The surface this binder covers is one face of a helix, lined with charged and hydrophobic side chains, together with the loops nearby. It belongs to our target, D,D-heptose 1,7-bisphosphate phosphatase from Bacteroidota. Every structure and every change in binding that follows comes from computer prediction, and none is measured.

Here is the target: MKVVFLDRDGVINIERGEYTFRVEDFKIVDGLFDALQHLQEKGFRFIVITNQGGISKQIYNHSDVISVHSYMYEQFKAAGIDLLDVYYCPHHAFREKCICRKPDSLMLEKAIAKYDVDQSRSYFVGDSRRDVLAAEKAGVKGVKVTANDSLMNYLQQII

And here is the starting design, a minibinder of 65 residues: GQIEVPSEVMDEAVRHAQERFPGYTNILLIKIRLEVFNDVPELAEPPLPPEKIEAILRRVEERLP

In silico complex, binder last:
């Protein structure tokens, strides 16, 4: 299957410059679902890959992330978008050594293995250099967007 | 059917397999581990004492090309 992997903050929800761990703060970026509708019509599936290092910093916990992601699943479903899975890394580079936090590609590699993803037909959309680096290590094409931009502006890069 | 493998089990198994089988891609090693866990679901259950990790790696090695 071909997949568009999505960063969360700055791609799906508005990047606020602060940790987003409450449903009331999770605001969908304008144009996201219109763009995902077009991509879904082209046969793409969707998987979210996100660093959530606020857990390691004890700013929020796994329960907070689960709540926000449940809300995200509901919003995708309401828009008619089939969200296949969500991977998150709770670690922070200052606190611990891990093998899953982006720019490490492990979350992507786990998803590729689980869903038998065709890496050559797949993309990772993110607003950070870490996302592009993770994509490259996993053999997936990176699409770097400006945080909070409509994904509609980047559709020509996802064929 | 496929079983749900806890993330910490997969991460720990990946660490050991990366060290043991450096000539293989992580994607291949993860696919083979999912096959091992489907065949022997008990190996996917925490805790992962050293003998259980070794059992996983041995079964992975048997499936490597």
């Amino acid at each position: 299957m071909k997949v568009v992997f999505l960063d969360r903050d700055g791609v799906i929800n508005i990047e606020r410059g602060e940790y987003t761990f409450r449903v009331e703060d999770f605001k969908i970026v304008d144009g996201l679902f219109d763009a995902l509708q077009h991509l879904q019509e082209k046969g793409f599936r969707f998987i979210v890959i996100t660093n959530q290092g606020g857990i390691s910093k004890q700013i929020y916990n796994h329960s907070d992330v689960i709540s926000v992601h449940s809300y995200m699943y509901e919003q995708f479903k309401a828009a008619g978008i089939d969200l296949l899975d969500v991977y998150y890394c709770p670690h922070h580079a200052f606190r611990e050594k891990c093998i899953c936090r982006k720019p490490d590609s492990l979350m992507l590699e786990k998803a590729i293995a689980k869903y038998d993803v065709d890496q050559s037909r797949s993309y990772f959309v993110g607003d950070s250099r870490r996302d592009v680096l993770a994509a490259e290590k996993a053999g997936v094409k990176g699409v770097k967007v400006t945080a909070n931009d409509s994904l509609m502006n980047y559709l020509q890069q996802i064929i | 059917g496929q079983i749900e493998v806890p993330s910490e089990v997969m991460d720990e198994a990946v660490r050991h397999a990366q060290e043991r089988f450096p000539g293989y891609t992580n994607i291949l090693l993860i696919k083979i581990r999912l096959e091992v866990f489907n065949d022997v679901p008990e190996l996917a259950e925490p805790p992962l004492p050293p003998e259980k990790i070794e059992a996983i790696l041995r079964r992975v090695e048997e499936r490597l090309p």

At the outset, the binder's first helix pairs Asp11 with the target's Lys110 and sets Val14 against Leu106. From its second helix, Asn26 hydrogen-bonds to the target's Glu109, Lys31 forms a salt bridge with Asp116, and Ile27, Ile30 and Leu34 lie along the target helix from Glu109 to Lys114. Each mutation is in the binder, and each mutant is built on the running best and compared with it.

We begin with Ser7→Asp, which is predicted to boost binding. The serine, in the first helix, only grazes the target's Lys110, whereas aspartate brings a negative charge and forms a salt bridge with it. Elsewhere, the binder's Glu4 gains a salt bridge to Lys114, and its Leu34 comes to rest on Ala113. Acidic partners seem to suit these target lysines, and this mutant becomes the running best.

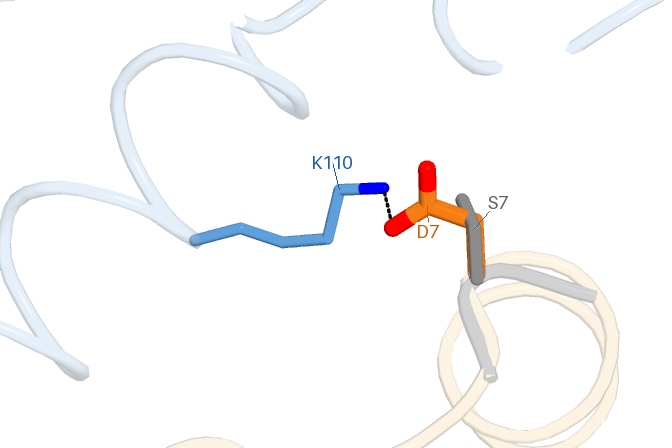
Ser7→Asp beside the target's Lys110, with the old side chain in gray, the new one in orange and target residues in blue. Each close-up shows one of several predicted models, with close polar atoms joined by dashes; the text counts only contacts that most of the models share.

With Glu4→Asp and Leu34→Arg together, predicted affinity falls. Glu4, in the opening loop, pairs with the target's Lys114, while Leu34 lies against Ala113 and Lys114. The mutant cannot be placed reliably, so we have no new contacts to read. A shorter acid may struggle to reach the lysine, and an arginine may repel it. We keep neither.

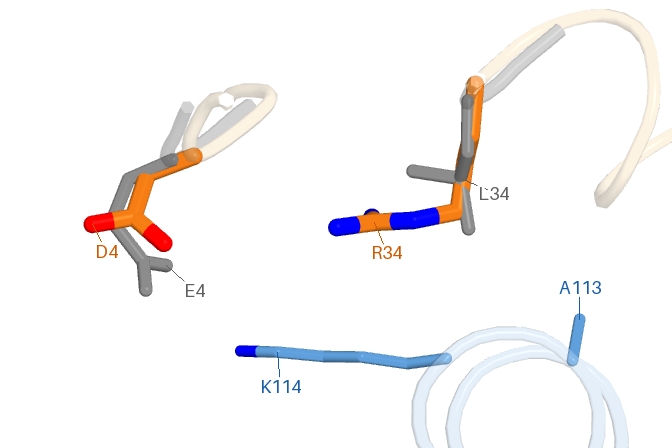
Leu34→Arg and Glu4→Asp, with the target's Ala113 and Lys114.

Lys31→Glu is predicted to diminish binding sharply. The lysine rests on the target's Ala113 and offers its positive tip to Asp116. No dependable binding mode emerges for the mutant, but the likely explanation is that reversing the charge turns attraction into repulsion. Lys31 stays.

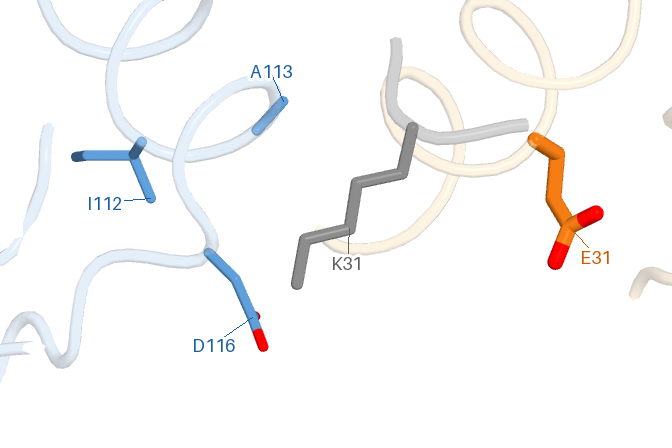
Lys31→Glu laid onto the earlier design's pose, near the target's Ile112, Ala113 and Asp116.

Next come Met10→Glu and Ile30→Arg, and predicted affinity falls steeply. Met10, in the first helix, leans on the target's Lys110, and Ile30 covers Glu109, Lys110 and Ala113. Long charged residues have hydrocarbon stems, which hydrophobic neighbors can shelter. Putting charges in place of those neighbors may spoil the packing, though the mutant's position is too uncertain to tell. Both are dropped.

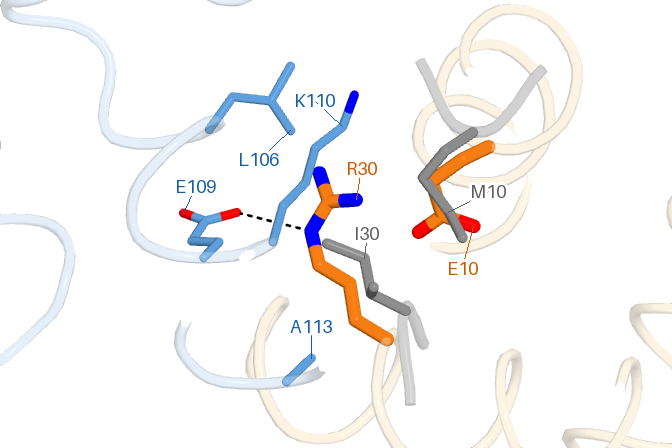
Ile30→Arg and Met10→Glu, with the target's Leu106, Glu109, Lys110 and Ala113.

Combining Gly1→Ala, Asp7→Glu, Met10→Leu and Ile27→Pro is predicted to diminish binding greatly. Gly1 has no lasting contact, Asp7 and Met10 engage the target's Lys110, and Ile27 fits against Glu109, Ile112 and Ala113. Proline lacks the backbone hydrogen that a helix uses for hydrogen bonding, which makes it a suspect. With several changes and no trustworthy pose, however, we cannot assign blame, and we discard the set.

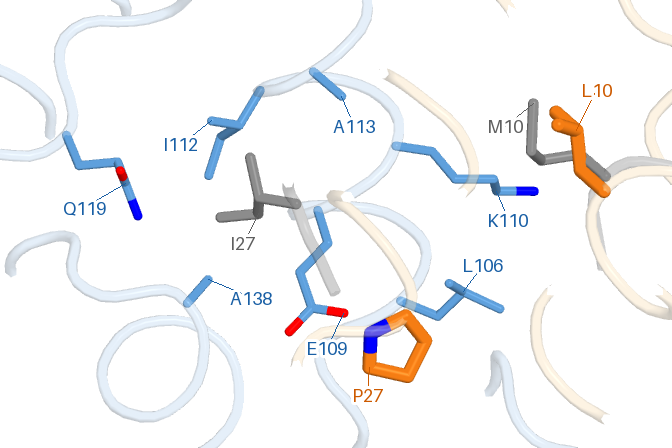
Ile27→Pro and Met10→Leu laid onto the earlier design's pose, among target residues including Leu106, Glu109, Lys110, Ile112 and Ala113.

Now take Asp7→Ser, Ile30→Lys, Lys31→Ala and Leu34→Lys, for which predicted affinity falls a long way. This removes the charges that pair with the target's Lys110 and Asp116, and puts lysines where hydrophobic side chains lay beside Lys110, Ala113 and Lys114. Any of these changes could contribute, and again the binder finds no convincing placement. The running best stands.

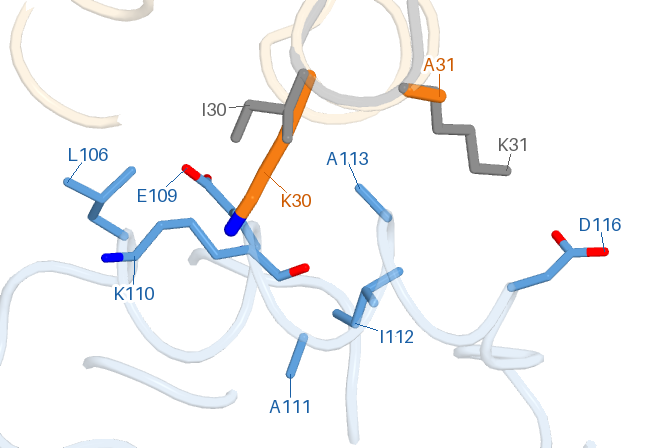
Ile30→Lys and Lys31→Ala laid onto the earlier design's pose, with target residues including Glu109, Lys110, Ala113 and Asp116.

Glu8→Asp is predicted to diminish binding. Neither acid at this position in the first helix keeps up a contact with the target, although the binder's Asp11 loses its packing against Leu106. Aspartate is generally less comfortable in a helix than glutamate, so the effect may be indirect. Glu8 stays in the running best.

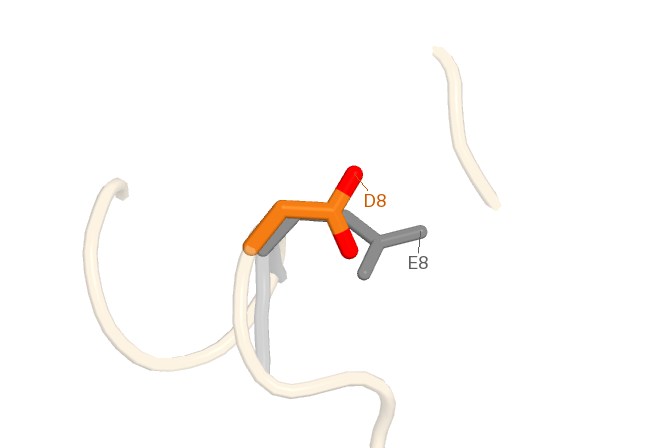
Glu8→Asp, with no target residue close enough to be drawn.

When we make Met10→Ser, predicted affinity falls sharply. Methionine lays a long, flexible, nonpolar chain against the target's Lys110, and a small polar serine offers little to replace it. The mutant has no reliable pose, so lost packing is an inference, but this single change does show that the position matters. We retain the methionine.

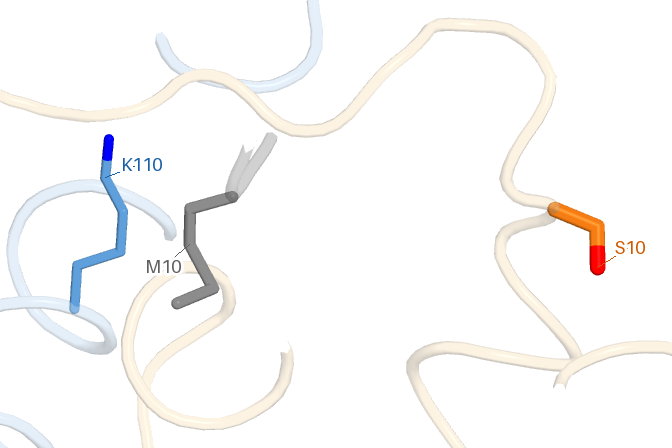
Met10→Ser laid onto the earlier design's pose, beside the target's Lys110.

The pair Arg15→Leu and Arg33→Leu is predicted to boost binding greatly. Arg15, in the first helix, has no persistent contact, but leucine there settles against Ile99 in a target loop, while the binder's Val14 loses its contact with that residue. Position 33, in the second helix, has no stable contact before or after. Leucine meeting isoleucine is an appealing hydrophobic explanation, but we cannot divide the credit. Both mutations join the running best.

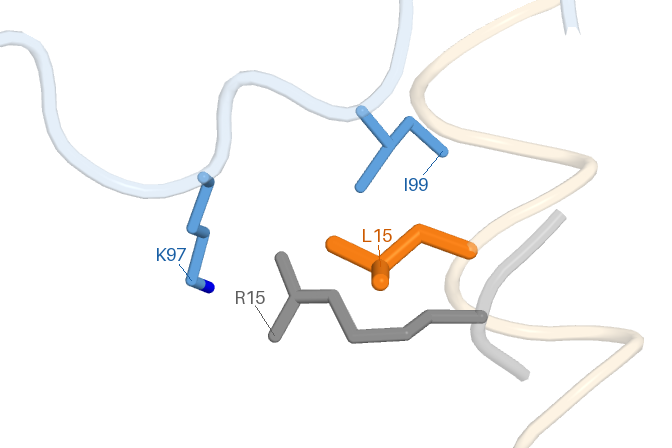
Arg15→Leu, with the target's Lys97 and Ile99.

For Glu4→Asp, Asp11→Asn, Val14→Ile and Leu15→Arg, predicted affinity falls. The shortened acid at position 4 only brushes the target's Lys114. Neutral Asn11 trades a salt bridge with Lys110 for a hydrogen bond and gives up Leu106, and Arg15 scarcely reaches Ile99. The larger Ile14 does extend its packing from Leu106 to Ile99 and Lys110, but this apparently cannot offset the losses. None is kept.

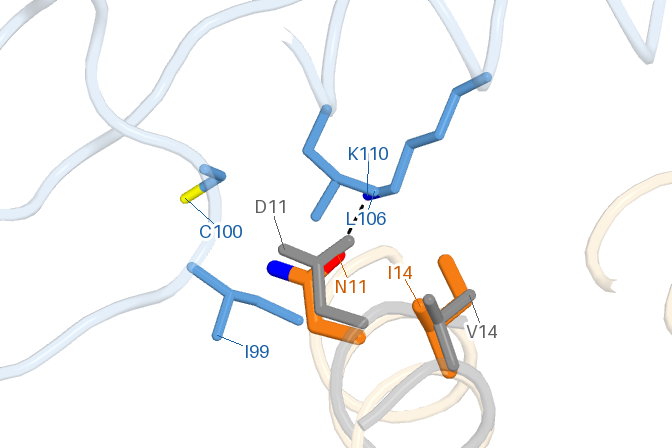
Asp11→Asn and Val14→Ile, with the target's Ile99, Cys100, Leu106 and Lys110.

Leu34→Trp is predicted to diminish binding. Leucine sits against the target's Lys114, whereas tryptophan holds no consistent contact at all. Being hydrophobic is evidently not enough here, and the broad, rigid ring may fit poorly against the target helix. Leu34 remains.

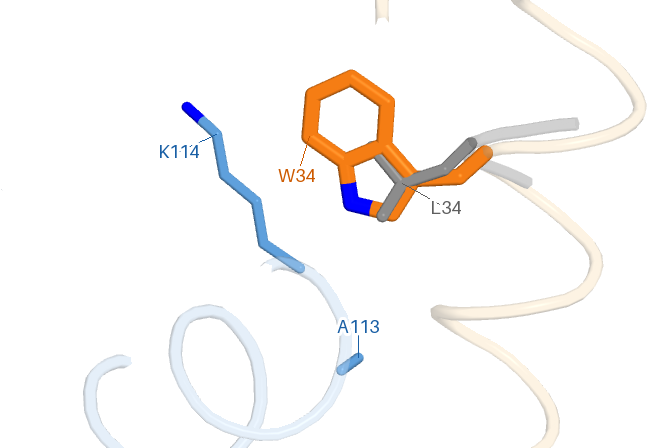
Leu34→Trp beside the target's Ala113 and Lys114.

With Glu8→Asp, Gln18→Arg, Glu45→Arg and Glu61→Arg, predicted affinity rises. In the first helix, Gln18 hardly meets the target's Ile99, while arginine packs against it, plausibly through its long stem. Position 8, position 45 in a loop and position 61 in the third helix make no sustained contact either way, though the arginines make the binder more positive overall. Glu8→Asp was unfavorable alone, so it may simply be riding along. The whole set enters the running best.

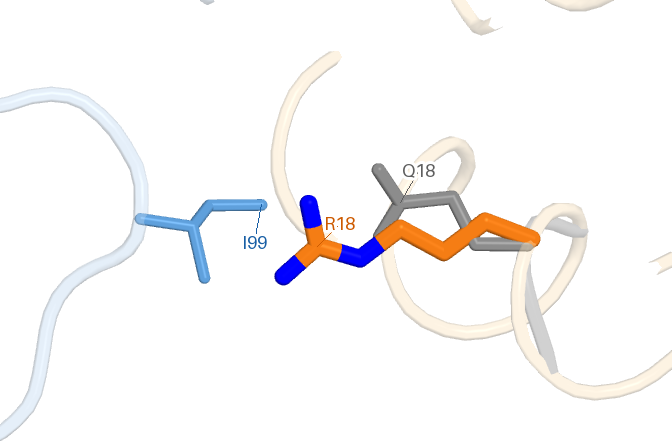
Gln18→Arg beside the target's Ile99.

Asp7→Glu with Leu34→Lys is predicted to diminish binding substantially. Glu7 preserves the salt bridge to the target's Lys110 and adds packing against Tyr87, on a strand. Lys34, however, only skims Ala113 and Lys114, where leucine sat snugly, and the binder's Glu4 loses its bridge to Lys114. The contacts point toward trouble around that target lysine, although neither mutation is tested alone. We leave both behind.

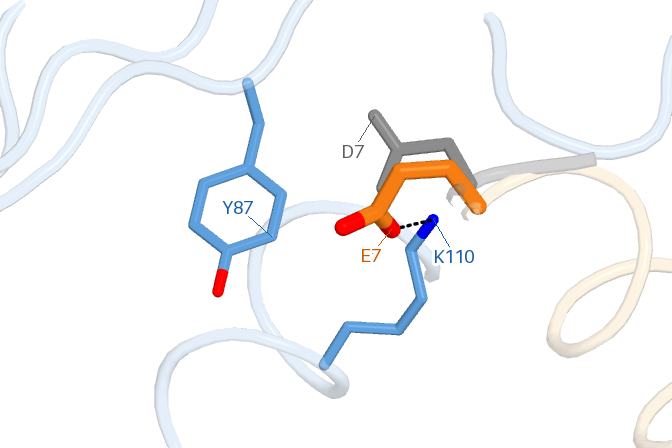
Asp7→Glu, with the target's Tyr87 and Lys110.

Predicted affinity falls steeply when we combine Glu4→Asp, Met10→Phe, Lys31→Glu and Leu34→Ile. Phe10 still lies on the target's Lys110, and Ile34 on Ala113 and Lys114, so the visible damage is to the charge pairs. Asp4 loses hold of Lys114, and Glu31, though still on Ala113, puts a negative charge close to Asp116. That supports our reading of Lys31→Glu alone. The running best is unchanged.

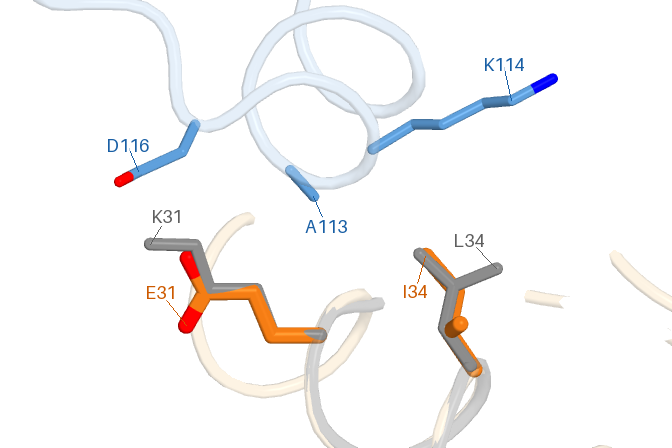
Leu34→Ile and Lys31→Glu, with the target's Ala113, Lys114 and Asp116.

Met10→Ala plus Lys31→Val is predicted to diminish binding by a wide margin. Alanine retains only a trace of methionine's contact with the target's Lys110. Valine keeps the packing on Ala113 but cannot form a salt bridge to Asp116. This suggests that merely avoiding repulsion at position 31 may not suffice, though the loss of methionine could account for the result too. Neither goes forward.

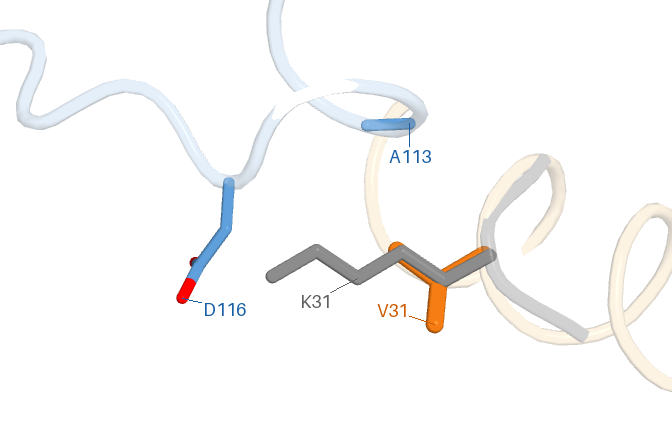
Lys31→Val, with the target's Ala113 and Asp116.

Make Met10→Val, Asn26→Ala, Ile30→Val and Arg61→Glu, and predicted affinity falls heavily. Val10 still meets the target's Lys110, and position 61 has no regular contact with either side chain. The clearest losses surround the target's Glu109: Ala26 gives up the hydrogen bond and most of the packing, and the shorter Val30 keeps only Lys110 and Ala113. Uncovering that glutamate may be costly, but these effects are not separated. We set this mutant aside.

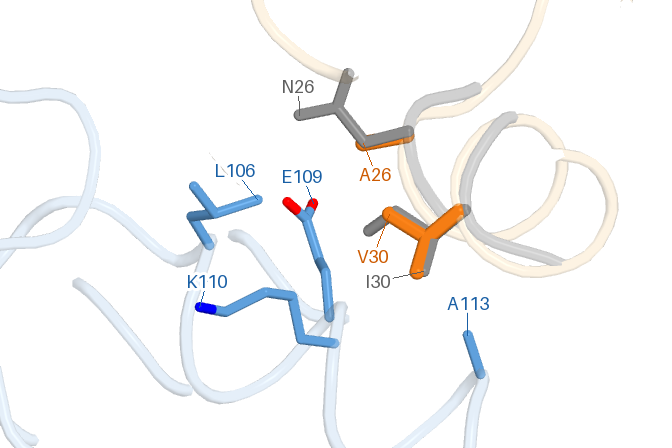
Ile30→Val and Asn26→Ala, with the target's Leu106, Glu109, Lys110 and Ala113.

Asp11→Pro together with Val14→Ala is predicted to diminish binding severely. Pro11 keeps the contact with the target's Leu106 but forfeits the salt bridge to Lys110, and it may distort the first helix. Val14 was only glancing against Leu106, and alanine is similarly marginal against Leu106 and Ile99. The binder shifts, its Gln2 gaining a hydrogen bond to Lys114 as its Glu4 loses the salt bridge there. Both mutations are rejected.

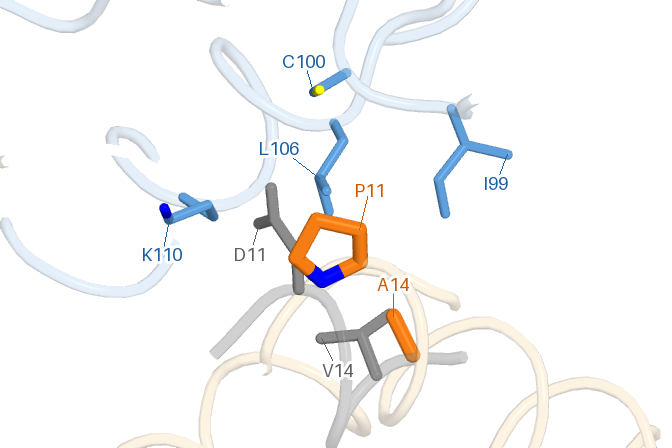
Asp11→Pro and Val14→Ala, with the target's Ile99, Cys100, Leu106 and Lys110.

The best design overall therefore carries Ser7→Asp, Glu8→Asp, Arg15→Leu, Gln18→Arg, Arg33→Leu, Glu45→Arg and Glu61→Arg. Its interface is modelled with confidence, and its predicted affinity is far above that of the starting design.

Here is its sequence: GQIEVPDDVMDEAVLHARERFPGYTNILLIKILLEVFNDVPELARPPLPPEKIEAILRRVRERLP

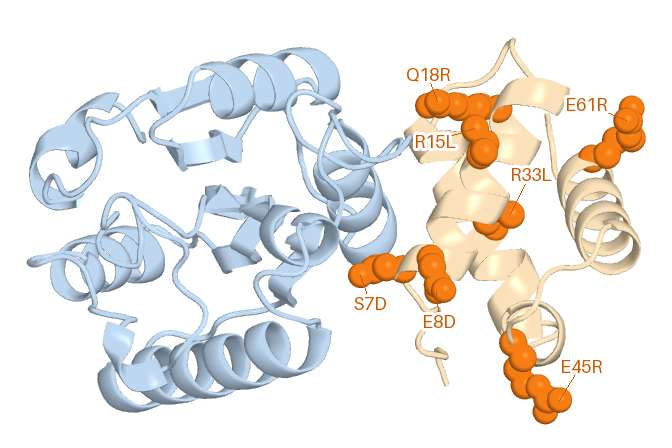
The whole final complex, with the target in pale blue, the binder in pale orange and the side chains that differ from the start as orange spheres.

So what does this target want from a binder? The predictions favor matched charges around a band of hydrophobic packing. On the binder, that means aspartates at 7 and 11 for the target's Lys110, a glutamate at 4 long enough to reach Lys114, and a lysine at 31 for Asp116. They favor methionine at 10 against Lys110, isoleucines at 27 and 30 and leucine at 34 along the target helix, and asparagine at 26 to hydrogen-bond with Glu109. Leucine at 15 and arginine at 18 extend the packing to the target's Ile99. The evidence is most direct for positions 7, 10, 31 and 34, each changed on its own, while the other preferences come from combined mutations.

The predictions argue against an acid facing the target's Asp116, a small polar residue at binder position 10, and tryptophan at 34. More tentatively, they disfavor positive charges at 30 and 34, shorter side chains at 4, 26 and 30, and proline within either of the helices that meet the target.